Fitting a nanobody to the copper chaperone CopZ

A tryptophan on a beta strand, with a helix lying alongside and an acidic loop just beyond, was the landmark of this site. The target was the copper chaperone CopZ from Chryseolinea, possibly a single domain of it, and the binder was a nanobody. Every structure and outcome here came from computer prediction, and none from the bench.

The target sequence was: MRNTAYGISNNLENHPMKGTYMNEISPDIHVFKTNIGFAHDVKKISPILGEESRIKKWSVDVEDVDNVLRVEAHRIEPTEIISLITQCGYSCEELTD

The starting nanobody was: QVQLVESGGGVVQPGRSLRLSCAASGSIYSLLLMGWYRQAPGKQRELVASIEPKDGSINYADSVKGRFTISRDNSKNTMYLQMNSLKPEDTAVYYCYALVPPKKAGGRPTITGYWGQGTQVTVSS

Computed backbone of the complex, before any changes:
Amino acid sequence: MRNTAYGISNNLENHPMKGTYMNEISPDIHVFKTNIGFAHDVKKISPILGEESRIKKWSVDVEDVDNVLRVEAHRIEPTEIISLITQCGYSCEELTD
Amino acid sequence: QVQLVESGGGVVQPGRSLRLSCAASGSIYSLLLMGWYRQAPGKQRELVASIEPKDGSINYADSVKGRFTISRDNSKNTMYLQMNSLKPEDTAVYYCYALVPPKKAGGRPTITGYWGQGTQVTVSS
Repeated sequence: MRNTAYGISNNLENHPMKGTYMNEISPDIHVFKTNIGFAHDVKKISPILGEESRIKKWSVDVEDVDNVLRVEAHRIEPTEIISLITQCGYSCEELTD
Repeated sequence: QVQLVESGGGVVQPGRSLRLSCAASGSIYSLLLMGWYRQAPGKQRELVASIEPKDGSINYADSVKGRFTISRDNSKNTMYLQMNSLKPEDTAVYYCYALVPPKKAGGRPTITGYWGQGTQVTVSS
């Protein structure tokens, strides 16, 4: 896709300038089943995930039966993310369909 | 679908003040939390201050209590960090953060955290 010239998916950036190199390095996407089911739970995990600089973006589907946590990150193993979540008092296991 | 843009960073002498701003834009119906993190060279990123818009609850890291003040302008989805009595130890990249609840429309009920790109604050004599 370096050859995409402004056609990278046609919807995103495409300037391989310094600021866009992170967009050109595809983050790893990790998905977990959790019991993070309420807004107060998400507020509790937020600073812990926020202090991990390898995590670039995350979200929790609080109404999903599996309370899916989705994490976009660089060079972090799923077991490390699981440890962060379980240390907050929540269950967390990788979804490896 | 939410973008956070920080501004107000710079180089100042110890004892001086800076005011950081974080403007949030995009598809924002409400906010659960906004805050500032910072990361100094060679250190872990740490929470500096946060505010919950619903009830106005504010939290500060111990290292900044009494010197930094977080505030919001509800009409502009803008958050501020007033940094007084700056010390060399406050030197870091400061990141804005927002926690956004699910959209009301029948989309996914996903709570998402968004980050800004960061603004450098350097306190040096």

Numbering ran sequentially along each chain, without any antibody scheme. In the starting model, the binder's third recognition loop, CDR3, paired its backbone with the target's Trp58, Val60 and Val62. Framework residues met the helical stretch around the target's Pro47, Gly50 and Glu51. Each trial made one or more swaps in the template, meaning the best design up to that point, and was compared with it.

Trial 1. Flagging p.Leu32Ile in CDR1: its predicted binding was probably indistinguishable from the template's. The binder's leucine had rested against the target's Ala39 and Lys43. Isoleucine, equally greasy but branched closer to the backbone, kept only Lys43. Losing that touch on Ala39 apparently cost little, and the template kept its leucine.

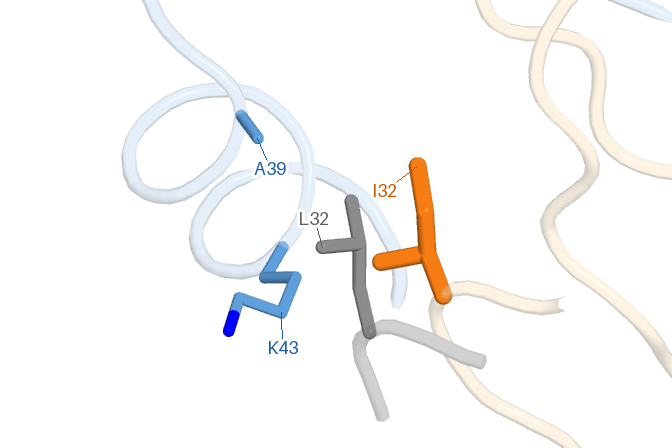
The p.Leu32Ile swap beside target Ala39 and Lys43, with the old side chain in gray, the new one in orange and target residues in blue. Each close-up shows one of several predicted models, with close polar atoms joined by dashes; some don't hold up in repeat predictions, and the text doesn't count them.

Trial 2. With p.Leu33Asn, next door in CDR1, the predicted interaction was essentially unaffected. Leucine had only grazed the target's Ser46, so there may have been little to lose. The asparagine variant could not be placed reliably, which left its contacts unknown, and the template stayed as it was.

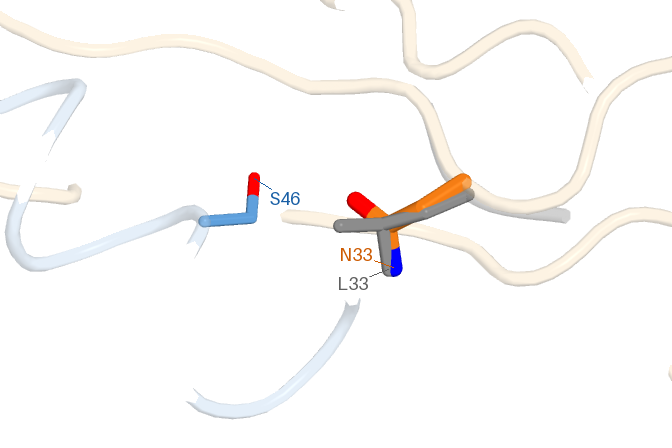
The p.Leu33Asn swap, shown with target Ser46.

Trial 3. Introducing p.Pro101Arg and p.Pro102Leu together in CDR3 brought an improvement in predicted binding. Neither proline had held a steady contact. Afterwards, Arg101 just brushed the target's Ala39 and Val62, while Leu102 still found no regular partner. Elsewhere, the binder's Thr112 gained a hydrogen bond to the backbone of target Trp58. The binder's Arg45 lost its packing on target Glu51 and Ser53, and its Thr110 eased off target Val60. Proline restricts the backbone, so removing the pair may have let the loop settle differently. Neither swap could be credited alone, and both entered the template.

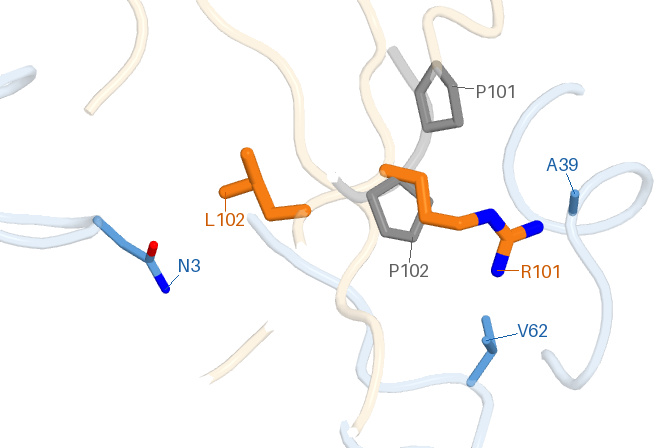
The p.Pro101Arg and p.Pro102Leu swaps, shown with target Asn3, Ala39 and Val62.

Trial 4. With p.Ile111Val and p.Tyr114His in place, the binder was predicted to bind far worse. Ile111 in CDR3 had nestled against the target's Ala39, Val42 and Val62 while hydrogen bonding, backbone to backbone, with Val60. Tyr114 had had no lasting contact. The variant gave no trustworthy arrangement to inspect. Valine, a carbon shorter, may have underfilled that hydrophobic patch, but the histidine could also have contributed. Both swaps were dropped.

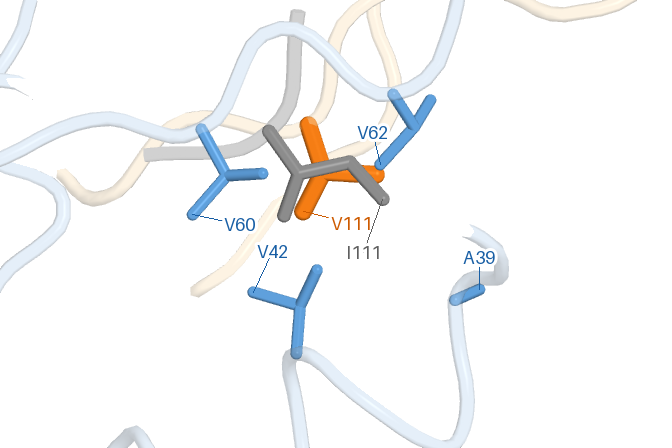
The p.Ile111Val swap, shown with target Ala39, Val42, Val60 and Val62.

Trial 5. I'd call p.Leu99Phe a heavy loser for predicted binding. This CDR3 leucine had sat between helix and strand, against the target's Val42, Lys43 and Trp58. With phenylalanine, the complex was no longer modelled with confidence. My inference was that a broad, rigid ring did not fit the space that suited leucine, which stayed in the template.

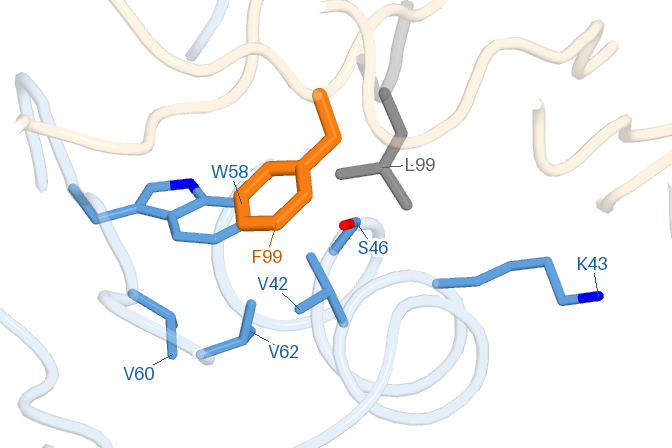
The p.Leu99Phe swap among target Val42, Lys43, Ser46, Trp58, Val60 and Val62.

Trial 6. Flagging p.Thr110Phe in CDR3: it was predicted to bind far more tightly than the template. Threonine had made only glancing contact with the target's Ser59 and Val60, whereas phenylalanine lay against Ser59. Side chains along a strand point to alternating sides, so this position probably faced away from the patch occupied by the binder's Ile111. A flat ring there could plausibly cover the small serine without crowding anything. Phe110 joined the template.

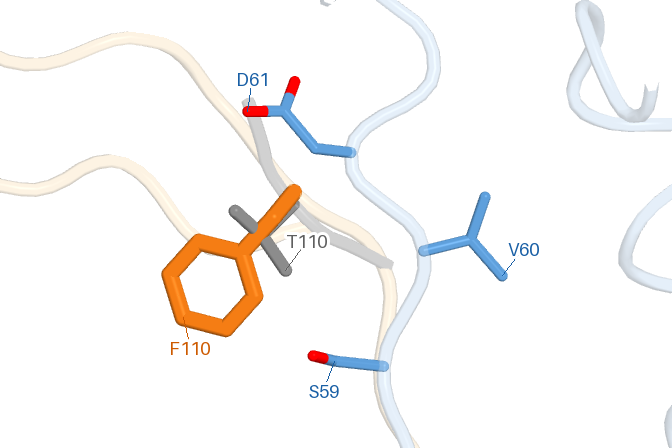
The p.Thr110Phe swap beside target Ser59, Val60 and Asp61.

Trial 7. When p.Leu99Phe was tried again, now alongside Phe110, the predicted interaction suffered badly. Leucine had still been lodged against the target's Val42, Lys43 and Trp58, and again the variant had no dependable placement. The same result on a different template strengthened the suspicion that this spot was too tight for a ring. Leu99 remained.

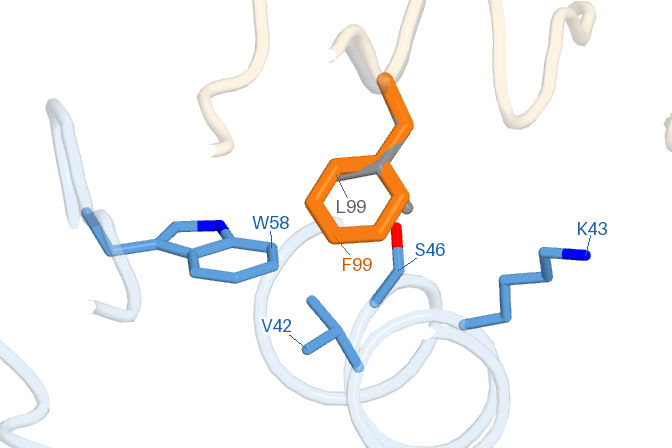
The p.Leu99Phe variant laid onto the earlier design's pose, with target Val42, Lys43, Ser46 and Trp58.

Trial 8. Introducing p.Leu33Glu produced no real shift in predicted binding. Leucine had no consistent partner by then, while glutamate lay against the target's Lys43 and formed a salt bridge with it. The whole binder also moved. Its Tyr37 left target Gly50 and Glu51 for Pro47, its Leu47 lost a backbone hydrogen bond to target Glu51, and its Arg45 picked up packing and a backbone hydrogen bond there. Those gains and losses may have cancelled, and the swap was not kept.

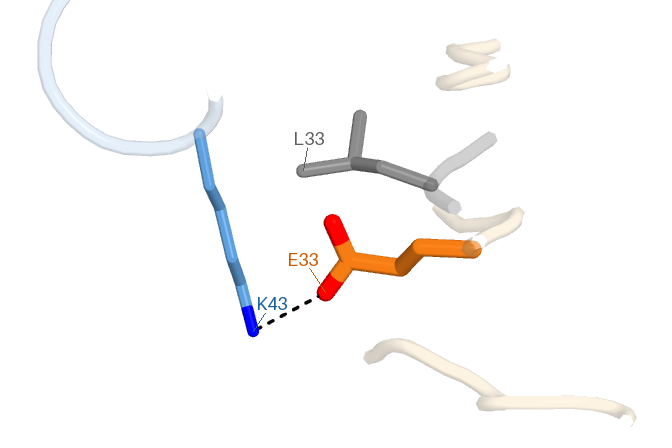
The p.Leu33Glu swap, shown with target Lys43.

Trial 9. With p.Ile111Leu in place, the binder was expected to bind far worse. Yet leucine touched the same target residues, Ala39, Val42 and Val62, and kept the backbone hydrogen bond to Val60. The contacts therefore did not explain the loss. Isoleucine branches at its beta carbon, which favors an extended strand, so backbone preference or fine shape may have mattered. The template kept Ile111.

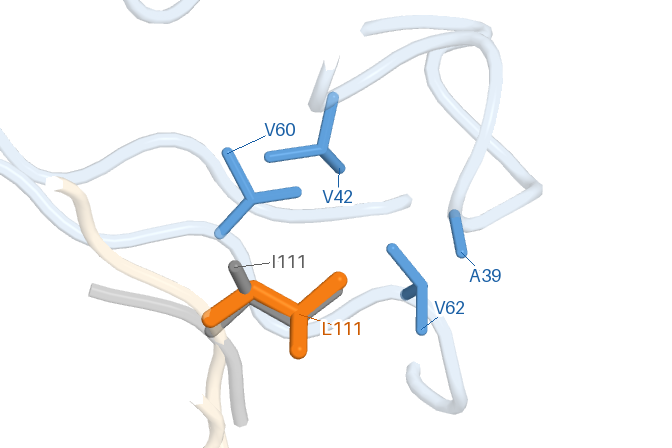
The p.Ile111Leu swap among target Ala39, Val42, Val60 and Val62.

Trial 10. I'd call p.Gly113Thr in CDR3 a winner for predicted binding. Glycine, lacking a side chain, had by then only skimmed the target's Trp58. Threonine packed against that tryptophan and hydrogen bonded to its backbone, with its own backbone bonding to both Trp58 and Lys57. The binder's Arg108 also came to rest on target Glu63. Trading flexible glycine for a strand-favoring residue with a hydroxyl probably firmed up this end of the pairing. Thr113 was carried forward.

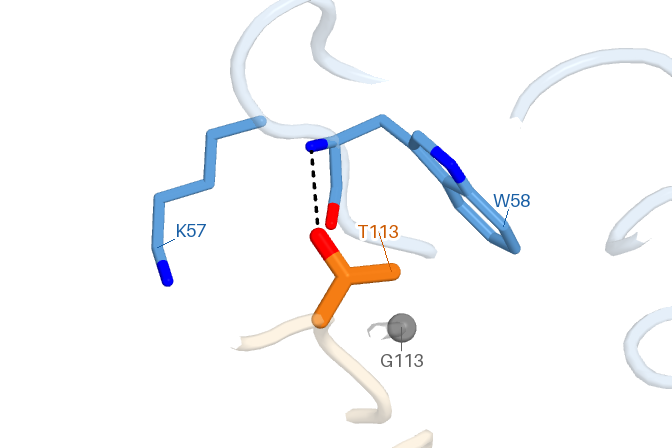
The p.Gly113Thr swap beside target Lys57 and Trp58.

Trial 11. Flagging p.Phe110Trp: its predicted binding was far looser than the template's. Phenylalanine had covered the target's Ser59, but with tryptophan no convincing complex emerged. Since phenylalanine had beaten threonine, extra bulk seemed to help only up to a point, and the double ring may have been too large or the wrong shape. Phe110 stayed.

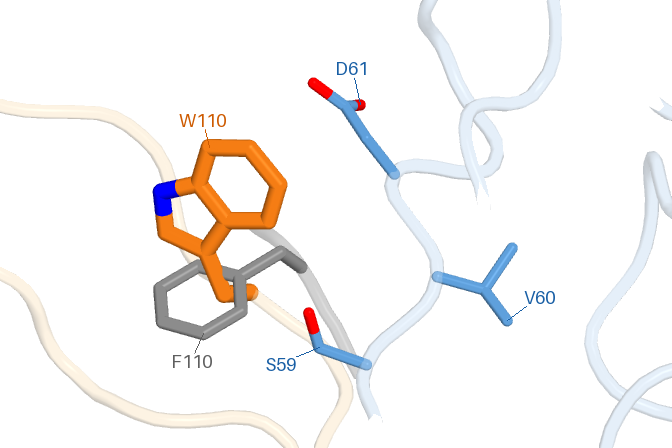
The p.Phe110Trp variant laid onto the earlier design's pose, with target Ser59, Val60 and Asp61.

Trial 12. Under p.Arg108Asn in CDR3, the modelled interaction suffered severely. Arginine had reached into the target's acidic end of the site, forming salt bridges with Asp61 and Asp64 and leaning on Glu63. Asparagine is short and uncharged, so it could not supply those salt bridges, and the variant's position on the target was uncertain. Losing the charge pairing was the likely cause, and the template kept Arg108.

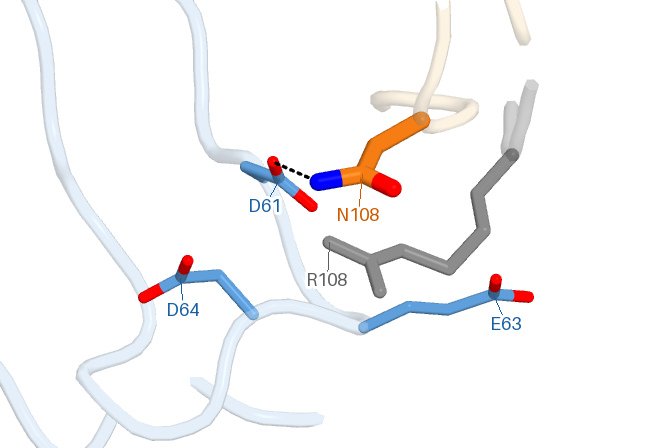
The p.Arg108Asn swap beside target Asp61, Glu63 and Asp64.

Trial 13. Introducing p.Arg108Tyr with p.Phe110Arg brought a steep decline in predicted binding. The pair removed both the arginine that bridged to target Asp61 and Asp64 and the ring over target Ser59, and no reliable docking remained. Supplying an arginine two positions along evidently did not compensate. The blame could not be divided between the swaps, and neither was kept.

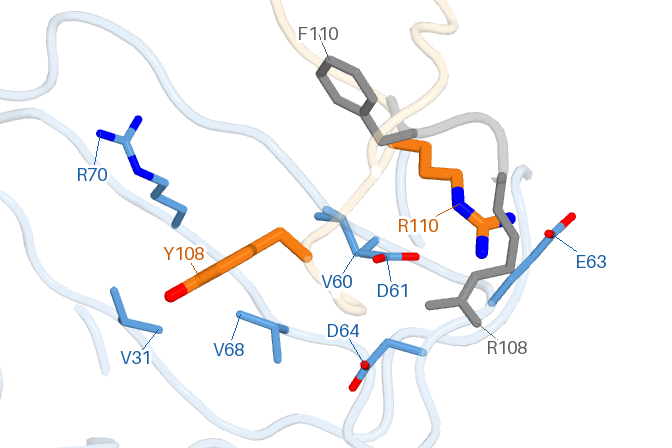
The variant with p.Arg108Tyr and p.Phe110Arg laid onto the earlier design's pose, with target residues including Val60, Asp61, Glu63, Asp64 and Arg70.

Trial 14. With p.Leu33Glu in place again, this time alongside Thr113, the binder was predicted to bind better. As before, a leucine with no steady partner gave way to a glutamate that packed against target Lys43 and formed a salt bridge, and the binder shifted. Its Tyr37 moved from target Gly50 and Glu51 to Pro47, and its Gln39 reached target Glu51. Its Arg45 gained a backbone hydrogen bond to Glu51 while leaving target Ser53. The salt bridge had also formed in the neutral trial 8, so it could not be the whole explanation. Thr113, the only difference between those templates, may have made the shifted arrangement more favorable. Glu33 entered the template.

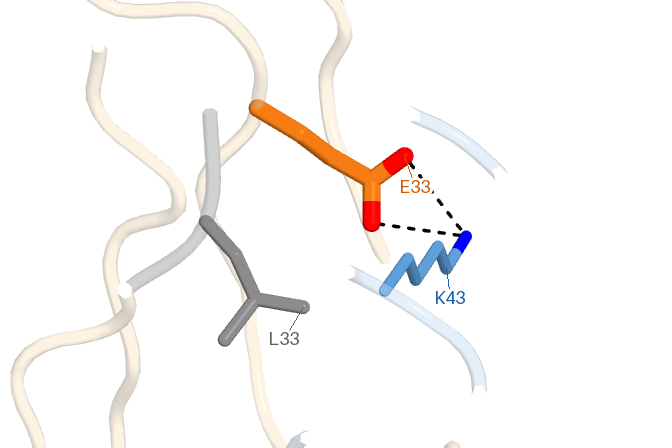
The p.Leu33Glu swap next to target Lys43.

Trial 15. I'd call p.Thr112Val in CDR3 a loser by a wide margin for predicted binding. Valine has nearly the shape of threonine, with a methyl in place of the hydroxyl. It still packed on the target's Ser59, but the hydrogen bond to the backbone of Trp58 disappeared and the binder shifted. That pointed to the hydroxyl as the valuable part, and Thr112 was retained.

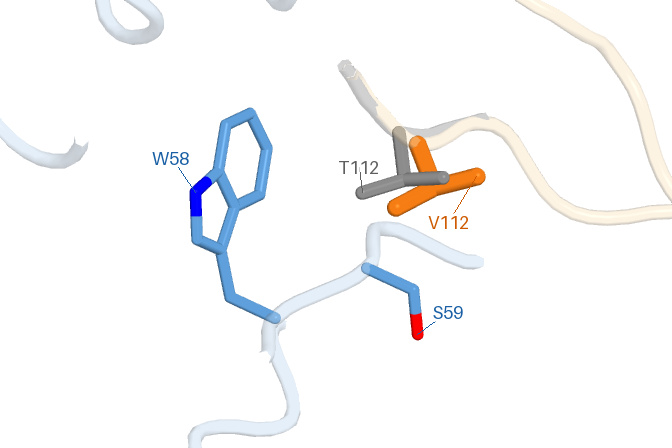
The p.Thr112Val swap beside target Trp58 and Ser59.

Trial 16. Flagging p.Thr113Glu: it was computed to bind far more loosely than the template. By this stage, threonine was tucked against the target's Ser46 and Trp58, hydrogen bonding to the serine. The glutamate variant could not be positioned with any assurance. A longer, charged side chain probably fitted poorly in this snug spot, where it would have had to shed water. The template kept Thr113.

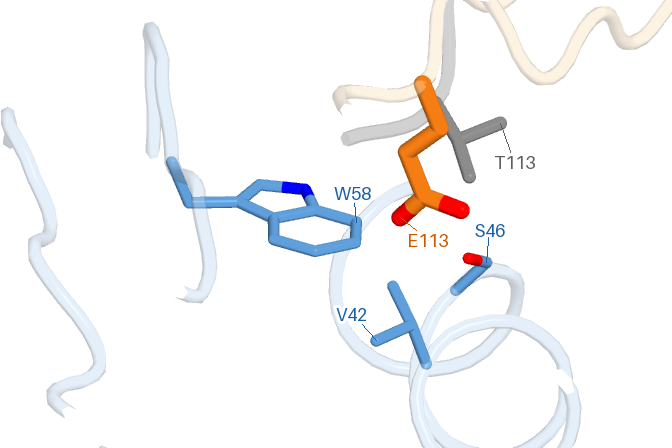
The p.Thr113Glu variant laid onto the earlier design's pose, with target Val42, Ser46 and Trp58.

Trial 17. With p.Ile111Pro and p.Thr113Asp together, the predicted interaction suffered greatly, and the modelling settled on no credible complex. Proline lacks the amide hydrogen used in strand pairing, so it may have broken the link to target Val60 and disturbed the packing on Ala39, Val42 and Val62. Aspartate put a charge where threonine had met target Ser46 and Trp58. Either could have been responsible, and both were discarded.

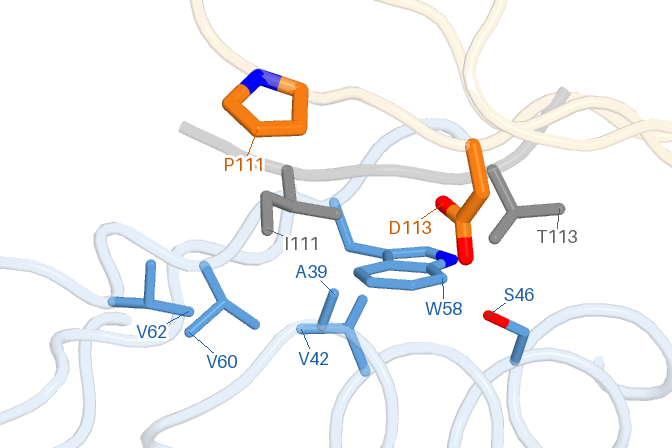
The variant with p.Ile111Pro and p.Thr113Asp laid onto the earlier design's pose, with target Ala39, Val42, Ser46, Trp58, Val60 and Val62.

The best design overall was the template from trial 14, carrying p.Leu33Glu, p.Pro101Arg, p.Pro102Leu, p.Thr110Phe and p.Gly113Thr. It was predicted to bind far better than the starting nanobody, with a confidently modelled interface.

Its sequence was: QVQLVESGGGVVQPGRSLRLSCAASGSIYSLLEMGWYRQAPGKQRELVASIEPKDGSINYADSVKGRFTISRDNSKNTMYLQMNSLKPEDTAVYYCYALVRLKKAGGRPFITTYWGQGTQVTVSS

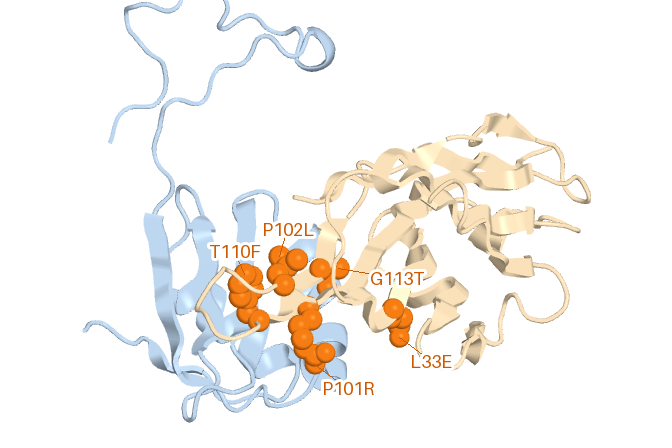
The whole final complex, with the target in pale blue, the binder in pale orange and the side chains that differ from the start as orange spheres.

So what did this target want? The predictions favored a CDR3 running along its strand, with closely fitted side chains. Binder position 111 called for isoleucine against target Ala39, Val42 and Val62, and position 99 for leucine against Val42 and Lys43. Position 110 did best with phenylalanine over target Ser59. Threonines suited positions 112 and 113, hydrogen bonding to the target's Trp58 backbone and Ser46, respectively.

Around that core, the predictions favored complementary charges: arginine at binder position 108 for target Asp61 and Asp64 and, once Thr113 was present, glutamate at 33 for target Lys43. The binder's Tyr37, Gln39, Arg45 and Trp115 covered the helical stretch from target Ser46 to Glu51, though no swap tested them. The changes to avoid, by these predictions, were phenylalanine at 99, tryptophan at 110, loss of the charge at 108 or the hydroxyl at 112, an acidic side chain at 113, and even so mild a replacement as leucine at 111.